# Mutating a nanobody against cysteine proteinase inhibitor 6

Target, cysteine proteinase inhibitor 6 from Phtheirospermum japonicum: MYSFQAAASSAAVPGDFQPIKNLTDPSVVKIAKFAVAAHNKQPKATKLELDRIIGGRVRVADGFTYRLTISTTGKSSITKKIEIYSASVFQKLGGKVLKLISFQKNFKN

Starting nanobody, numbered sequentially along the chain: QVQLVESGGGLVQVGGSLRLSCVVSGSISGFGHMGWYRQAPGKRREMVADILFEDLAAYAGSVKGRFTISRDNAKKTSYLQMNNVKPEDTGVYYCRLLLDDDYWGQGTQVTVSS

The two are predicted to dock like this:
């Protein structure tokens, strides 16, 4: 069993989401790629490719929960149609076990 | 090529303190997920502490309140401050960096003596 502890210089409350400062960090890119790949494995899913990570937040409890905003393109699309998704991913402590919690299209703009 | 090198291990008295360091060398583009693990003789490697980005840290229950993981991204270094050590803290301590691949250091021995 693991416990949460925030750093002394941070005002973060345990379990609150905090913004991800470096969206190009390999650990964040890994989560975004996993989210798209896991979505693509679902029956009848429209196949997507990750375009860019627009933003994200993360919290720690019994693992790390990421909430990412990403842009995507269609995997078979000749035209470059960008669509925005919100993806939520759980990463178990130790980092190797990932689970897609949600993957939802953002219809605003 | 990514390399992790631990240092700071050694002999420490029960109730004492020790600070371990892990320096990451090589070409990498971030340090978002780092951890410390340990392995006692005859036991499997177990997670001690895990830190994400700047300050999101999690700890094994056996070390909570006694150990603190921190990092200095400018120096590419992770630290494990071990306070109030106990005999069960004896083992080889490994630094870990999880990117696309899983990188481990060579380990540093910590021995808690009465």
């Amino acid at each position: 069993m693991y416990s949460f502890q925030a750093a002394a210089s941070s005002a973060a409350v345990p379990g609150d989401f905090q913004p991800i400062k470096n969206l190009t960090d390999p650990s964040v890119v890994k989560i975004a790629k996993f989210a798209v790949a896991a979505h693509n494995k679902q029956p009848k899913a429209t196949k997507l490719e990750l375009d860019r990570i627009i933003g994200g937040r993360v919290r720690v409890a019994d693992g790390f929960t990421y909430r990412l905003t990403i842009s995507t393109t269609g995997k078979s699309s000749i035209t470059k149609k960008i669509e925005i998704y919100s993806a939520s991913v759980f990463q178990k402590l130790g980092g190797k076990v990932l689970k897609l919690i949600s993957f939802q299209k953002n219809f605003k703009n | 090529q990514v390399q992790l090198v631990e240092s700071g291990g050694g002999l420490v008295q029960v109730g004492g303190s020790l600070r371990l360091s892990c320096v990451v060398s090589g070409s990498i583009s971030g340090f978002g997920h780092m951890g410390w693990y340990r392995q006692a003789p005859g036991k499997r490697r177990e997670m001690v502490a895990d830190i994400l980005f700047e300050d999101l840290a999690a700890y094994a229950g056996s070390v909570k309140g006694r150990f603190t993981i921190s990092r200095d991204n400018a120096k590419k270094t992770s630290y494990l401050q071990m306070n109030n050590v106990k005999p069960e803290d004896t083992g080889v301590y490994y630094c870990r960096l999880l990117l696309d691949d899983d990188y481990w250091g060579q380990g540093t021995q910590v021995t808690v003596s009465s």

All structures and binding effects here were computed, and none was tested experimentally.

## Round 1: L to I at position 98

With this mutation, predicted binding stayed about the same as for the starting design. In the binder's CDR3, L98 had rested against target G95, whereas isoleucine only grazed K30, G94 and G95. Binder F31 also lost its backbone hydrogen bond to target D25. Neither change seemed to matter much, and leucine stayed.

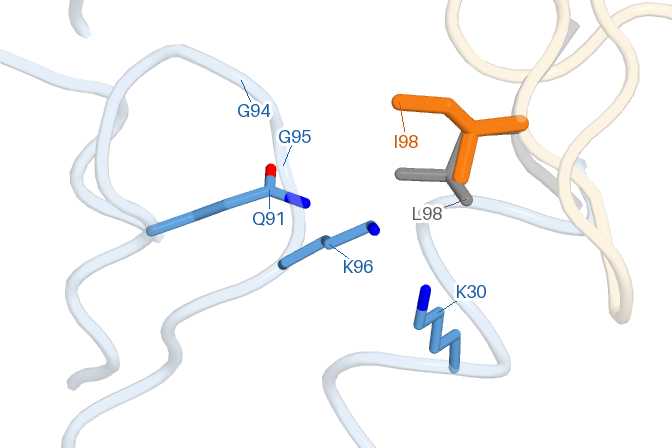
L to I at position 98 near target K30, G94 and G95, with the old side chain gray, the new one orange and target residues blue. Dashes in these pictures mark polar contacts in a single prediction; the text follows the consensus of the predictions, so the two can differ.

## Round 2: S to I at position 29

Here the predicted effect on binding went in neither direction. The CDR1 serine had only brushed target N22, T24 and P26, and isoleucine found no lasting contact. Extra hydrophobic bulk presumably had nothing to bury itself against, so it was not kept.

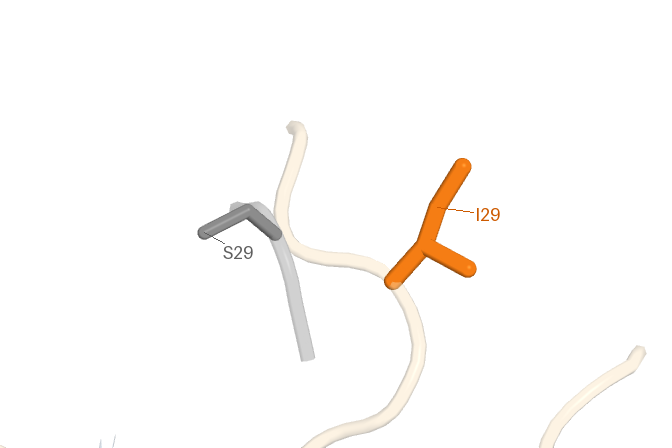
S to I at position 29, with the old binder overlaid on the new pose and no target residue near enough to draw.

## Round 3: L to Y at position 56 and L to Y at position 99

This pair fell far below the best design so far in predicted binding. Binder L56 in CDR2 had packed against target Q18 and the strand residues V58 and V60, while L99 in CDR3 lay on target P26. With both tyrosines, the binder could not be placed reliably. A larger ring may have crowded either site, but the blame could not be divided. Both were dropped.

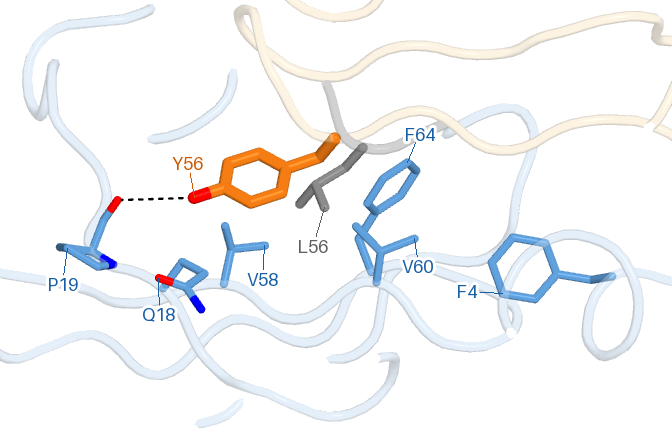
L to Y at position 56, with target Q18, V58, V60 and F64.

## Round 4: L to D at position 99

Modelled recognition of the target continued largely unaltered. Aspartate gave up the leucine's contact with target P26 and only skimmed K30. The binder shifted, losing the backbone bonds from F31 and G32 to target D25 and the packing of H33 on target F64. In exchange, binder Y37 bonded to the target's G94 backbone, and F53 reached target S27 and Y66. The trade apparently evened out, and leucine remained.

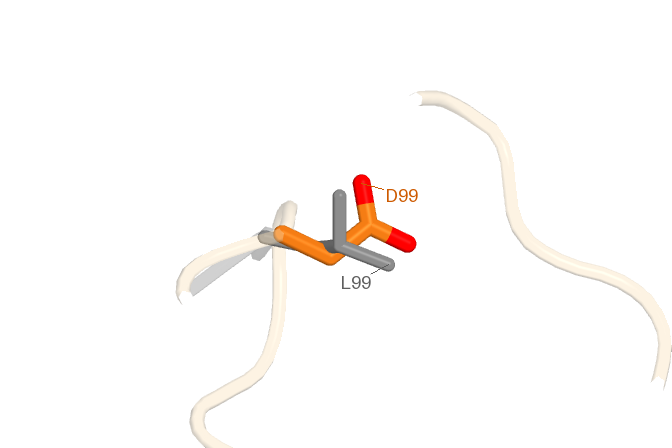
L to D at position 99, with the old binder overlaid on the new pose and no target residue near enough to draw.

## Round 5: R to L at position 96

When leucine went in, predicted binding held roughly steady. Binder R96 in CDR3 had hydrogen-bonded to the backbone of target G94, but it also sat near the like charge of target K96. Leucine made no stable contact, while framework Y37 and M47 engaged G94. Those contacts and the relief of repulsion may have offset the lost bond. Arginine was retained.

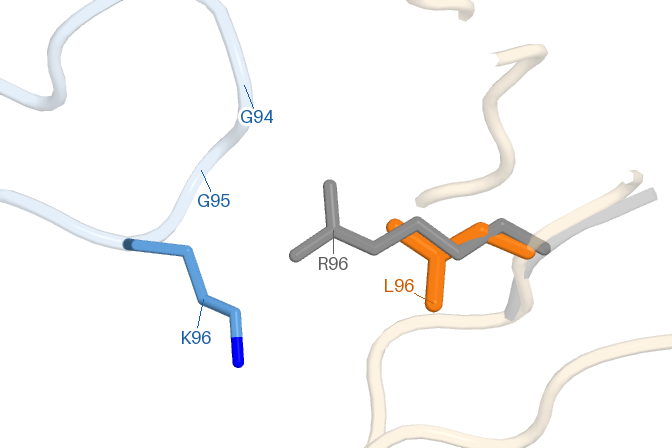
R to L at position 96, beside target G94, G95 and K96.

## Round 6: L to M at position 52

Predicted binding went down with this CDR2 mutation. Leucine had packed against the target's aromatic strand residues F64 and Y66. Methionine kept both and reached S27, but binder F31 and G32 lost their backbone bonds to target D25. Similar losses had been tolerated in round 4, so they were an incomplete explanation. Perhaps compact leucine suited the rings better than a flexible chain, and it stayed.

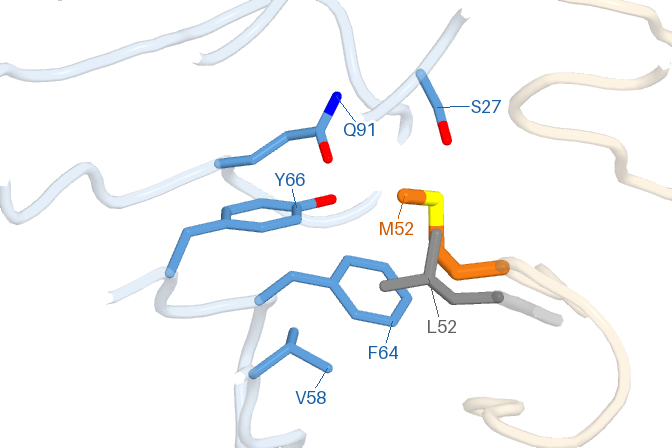
L to M at position 52, with target S27, F64 and Y66.

## Round 7: H to M at position 33 and D to W at position 100

This design outperformed the best design so far in the predictions. In CDR1, methionine packed on target F64 as histidine had. In CDR3, aspartate had hardly reached target K30, but tryptophan lay across P26, V29, K30 and K33, along the target's helix. Binder A58 lost its contact with target L93.

A broad indole ring suits proline, valine and the hydrocarbon stems of lysines, which made it a plausible source of the gain. Neither mutation was tested alone, however, and both were carried forward.

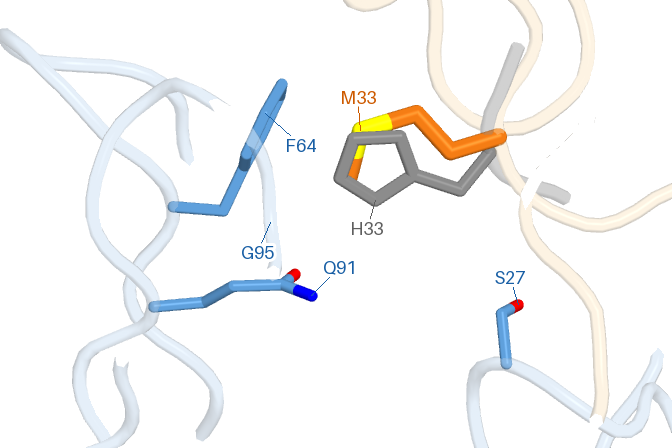
H to M at position 33, with target S27, F64, Q91 and G95.

## Round 8: F to V at position 31 and A to K at position 57

With these two mutations, modelled recognition deteriorated sharply. Binder F31 in CDR1 had made a backbone bond to target D25, and valine held no contact. In CDR2, lysine only grazed target V60, like the alanine before it.

The binder moved, bringing F53 onto target Y66 and E54 onto I20 and K21. Meanwhile, binder L52, L99 and D102 lost contacts with target Y66, K30 and K96, respectively. Either mutation could have caused the disturbance, and neither was kept.

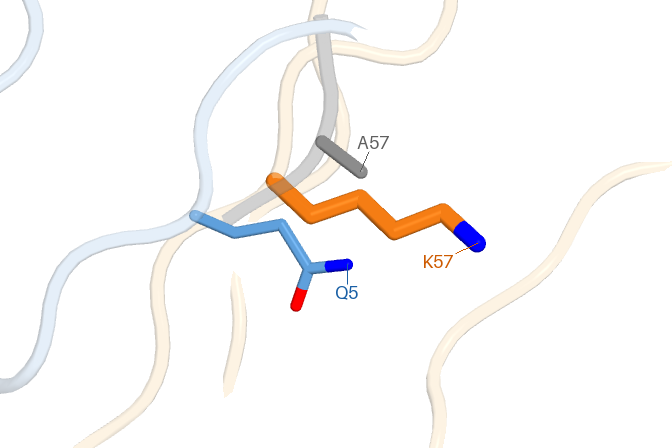
A to K at position 57, with target Q5.

## Round 9: L to S at position 99

Once serine was in place, predicted binding strengthened. Leucine had packed on target P26 and, in this design, formed a backbone hydrogen bond to target K30. Serine kept only that bond, while binder M33 gained a backbone bond to target S27.

With neighboring W100 already covering P26, a small side chain may have let the binder settle against the helix. Aspartate had brought no gain here, but that was before W100 arrived. Serine was carried forward.

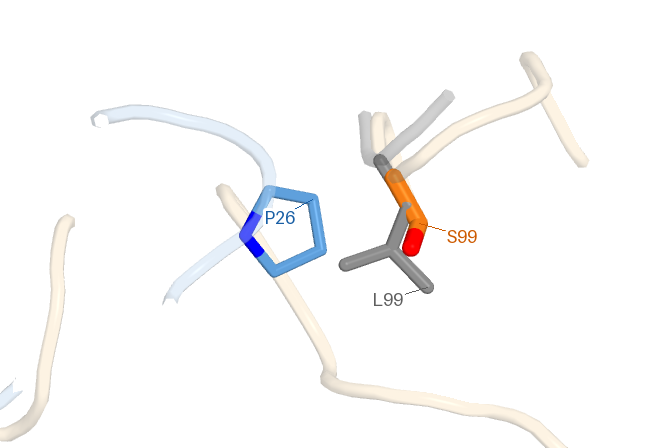
L to S at position 99, near target P26.

## Round 10: D to A at position 50

The predicted effect was steeply downward. Binder D50 in CDR2 had hydrogen-bonded to the backbone of target G94, which alanine's methyl group could not do, and alanine merely brushed target F4. The pose shifted and F53 reached target V58, but binder M33, L56 and A58 lost contacts with target S27, R59 and F64, respectively. The aspartate probably helped position the whole interface, and it was retained.

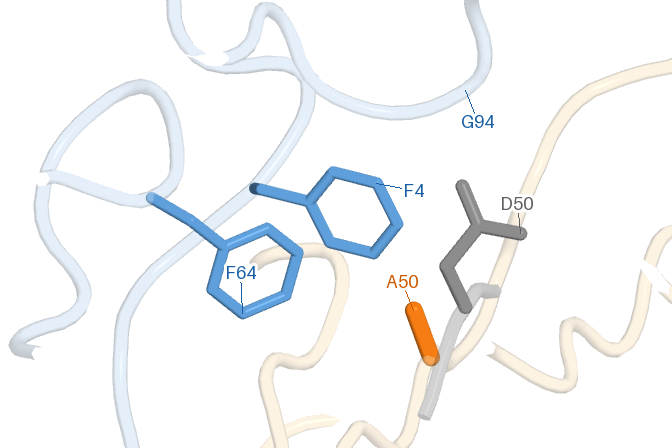
D to A at position 50, with target F4, F64 and G94.

## Round 11: F to L at position 53

This variant badly underperformed the best design so far in modelled binding. The CDR2 phenylalanine had nestled among target I20, D25 and V28, where a loop meets the helix. Leucine sustained no contact, the binder shifted, and M33 lost its bond to target S27. Hydrophobicity alone was apparently insufficient without the ring's reach and flat face. Phenylalanine stayed.

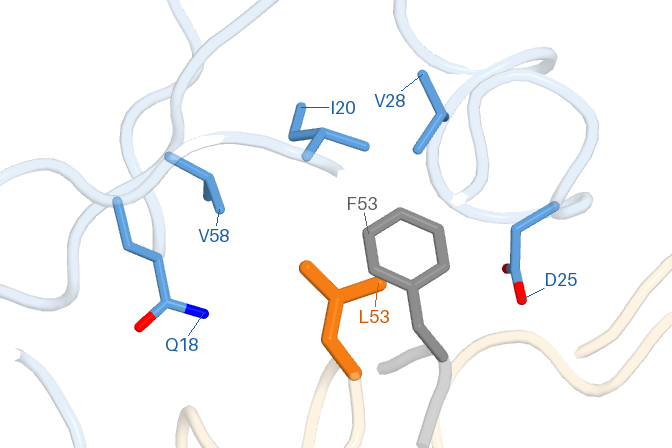
F to L at position 53, with target I20, D25 and V28.

## Round 12: D to T at position 55

With threonine at this CDR2 position, predicted recognition improved. Aspartate had hydrogen-bonded to target Q18, which threonine only just reached. Binder G32 regained its backbone bond to target D25, while L56 lost contact with target R59 and F64. These contacts did not readily explain the gain, although removing a charge might have lowered the cost of shedding water. The mutation was carried forward.

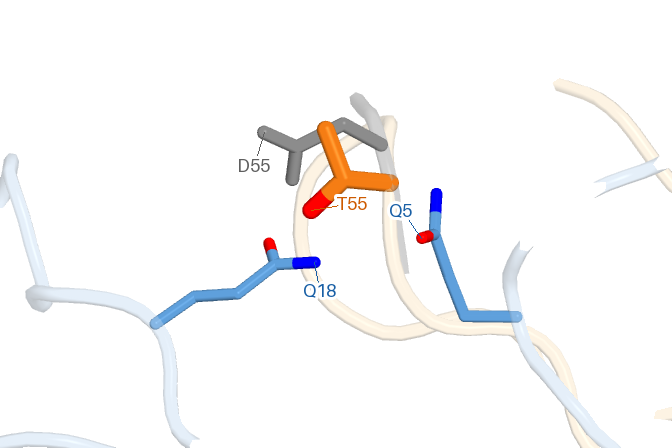
D to T at position 55, with target Q5 and Q18.

## Round 13: E to P at position 54

When proline was introduced, predicted binding remained much as it was. Neither residue held the target, but the neighbors in CDR2 adjusted. Binder F53 exchanged target V28 for V58, T55 made a backbone bond to target Q18, and L56 regained target R59. The loop seemed to tolerate a more rigid residue without benefiting, so glutamate stayed.

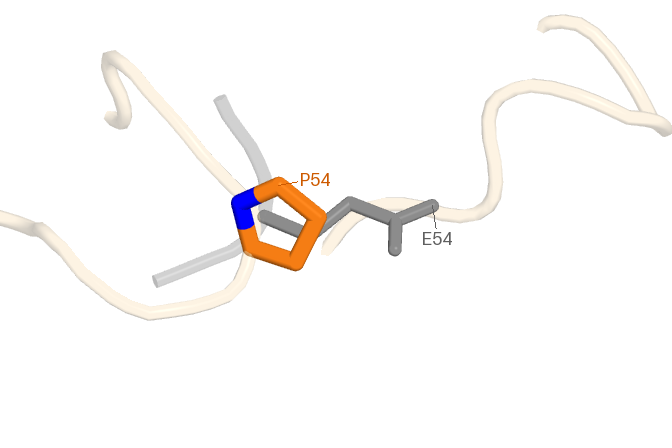
E to P at position 54, with no target residue near enough to draw.

## Round 14: M to W at position 33

This mutation lowered predicted binding. Methionine had packed on target F64 and made a backbone bond to S27. Tryptophan touched F64, Q91, G94 and G95 but lost that bond. As the pose shifted, binder F53 left target D25 and reached V58, and A58 met target L93. A site that had accommodated histidine and methionine may have been too tight for the larger ring. Methionine was kept.

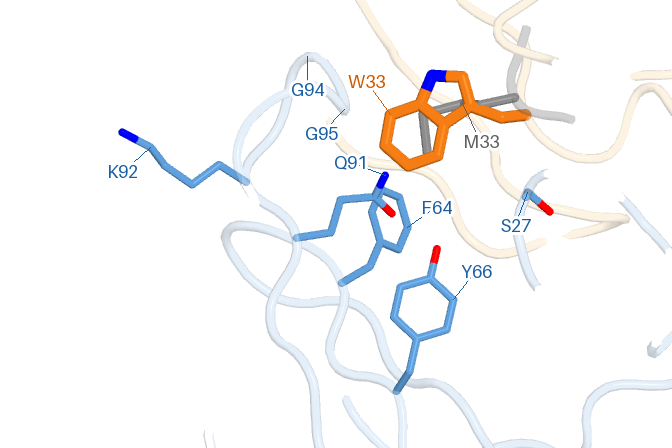
M to W at position 33, with target S27, F64, Q91, G94 and G95.

## Round 15: M to L at position 34

This variant performed like the best design so far in the predictions. Neither side chain at this CDR1 position kept any contact with the target. The position usually faces a nanobody's core, where a similar hydrophobic residue would be expected to change little. The mutation was not adopted.

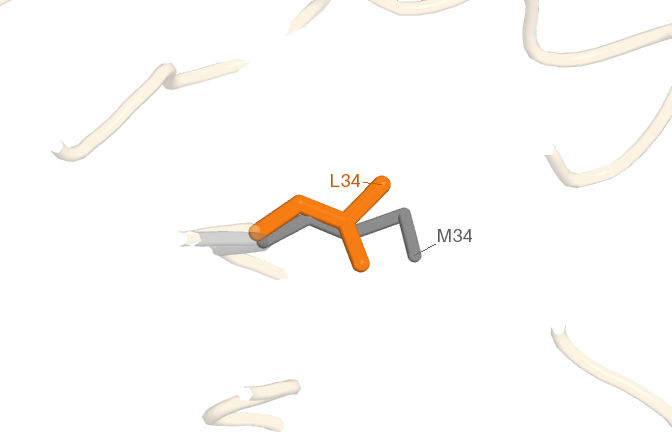
M to L at position 34, with no target residue near enough to draw.

## Round 16: S to M at position 29 and L to R at position 98

With both mutations made, modelled recognition was essentially unchanged. Methionine in CDR1 only brushed target P26, as serine had. In CDR3, arginine replaced leucine's packing on target G95 with a hydrogen bond to its backbone.

The pose shifted, and framework Y37 and M47 engaged target G94 as binder D50 lost its bond there. Binder R96 moved away from target K96, and D102 stopped packing against that lysine. The replacement contacts may explain why losing the D50 bond cost less than in round 10. Neither mutation was kept.

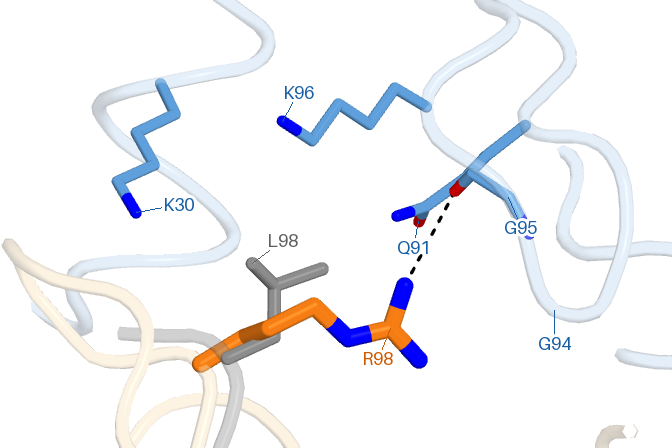
L to R at position 98, with target K30, G94, G95 and K96.

## What the predictions favor for this target

The best design overall came from round 12 and carried M33, T55, S99 and W100. Its predicted binding was far better than the starting design's, and its interface was modelled with confidence.

Final sequence: QVQLVESGGGLVQVGGSLRLSCVVSGSISGFGMMGWYRQAPGKRREMVADILFETLAAYAGSVKGRFTISRDNAKKTSYLQMNNVKPEDTGVYYCRLLSWDDYWGQGTQVTVSS

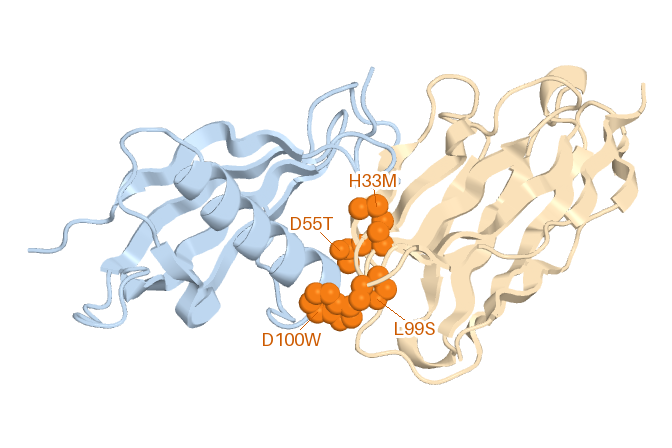
The final complex, with the target pale blue, the binder pale orange and side chains that differ from the start as orange spheres.

The predictions favored well-fitted hydrophobic side chains at the center of the interface. That meant an aromatic F53 against target I20, D25 and V28, a compact L52 on target F64 and Y66, and a slender M33 on F64. Binder L56 covered target V58 and V60.

Along the target's helix, they favored a broad W100, introduced together with M33, next to a small S99. Backbone bonds tied binder G32, M33 and S99 to target D25, S27 and K30. At the target's G94 to K96 loop, they favored keeping D50 as a hydrogen-bond partner, while D102 supplied a salt bridge to K96. Neutral threonine was preferred to aspartate at binder position 55.

The changes to avoid were alanine at 50, leucine at 53, methionine at 52 and tryptophan at 33, along with the pairs Y56 with Y99 and V31 with K57. The substitutions tried at binder positions 29, 34, 54, 96 and 98 made little predicted difference.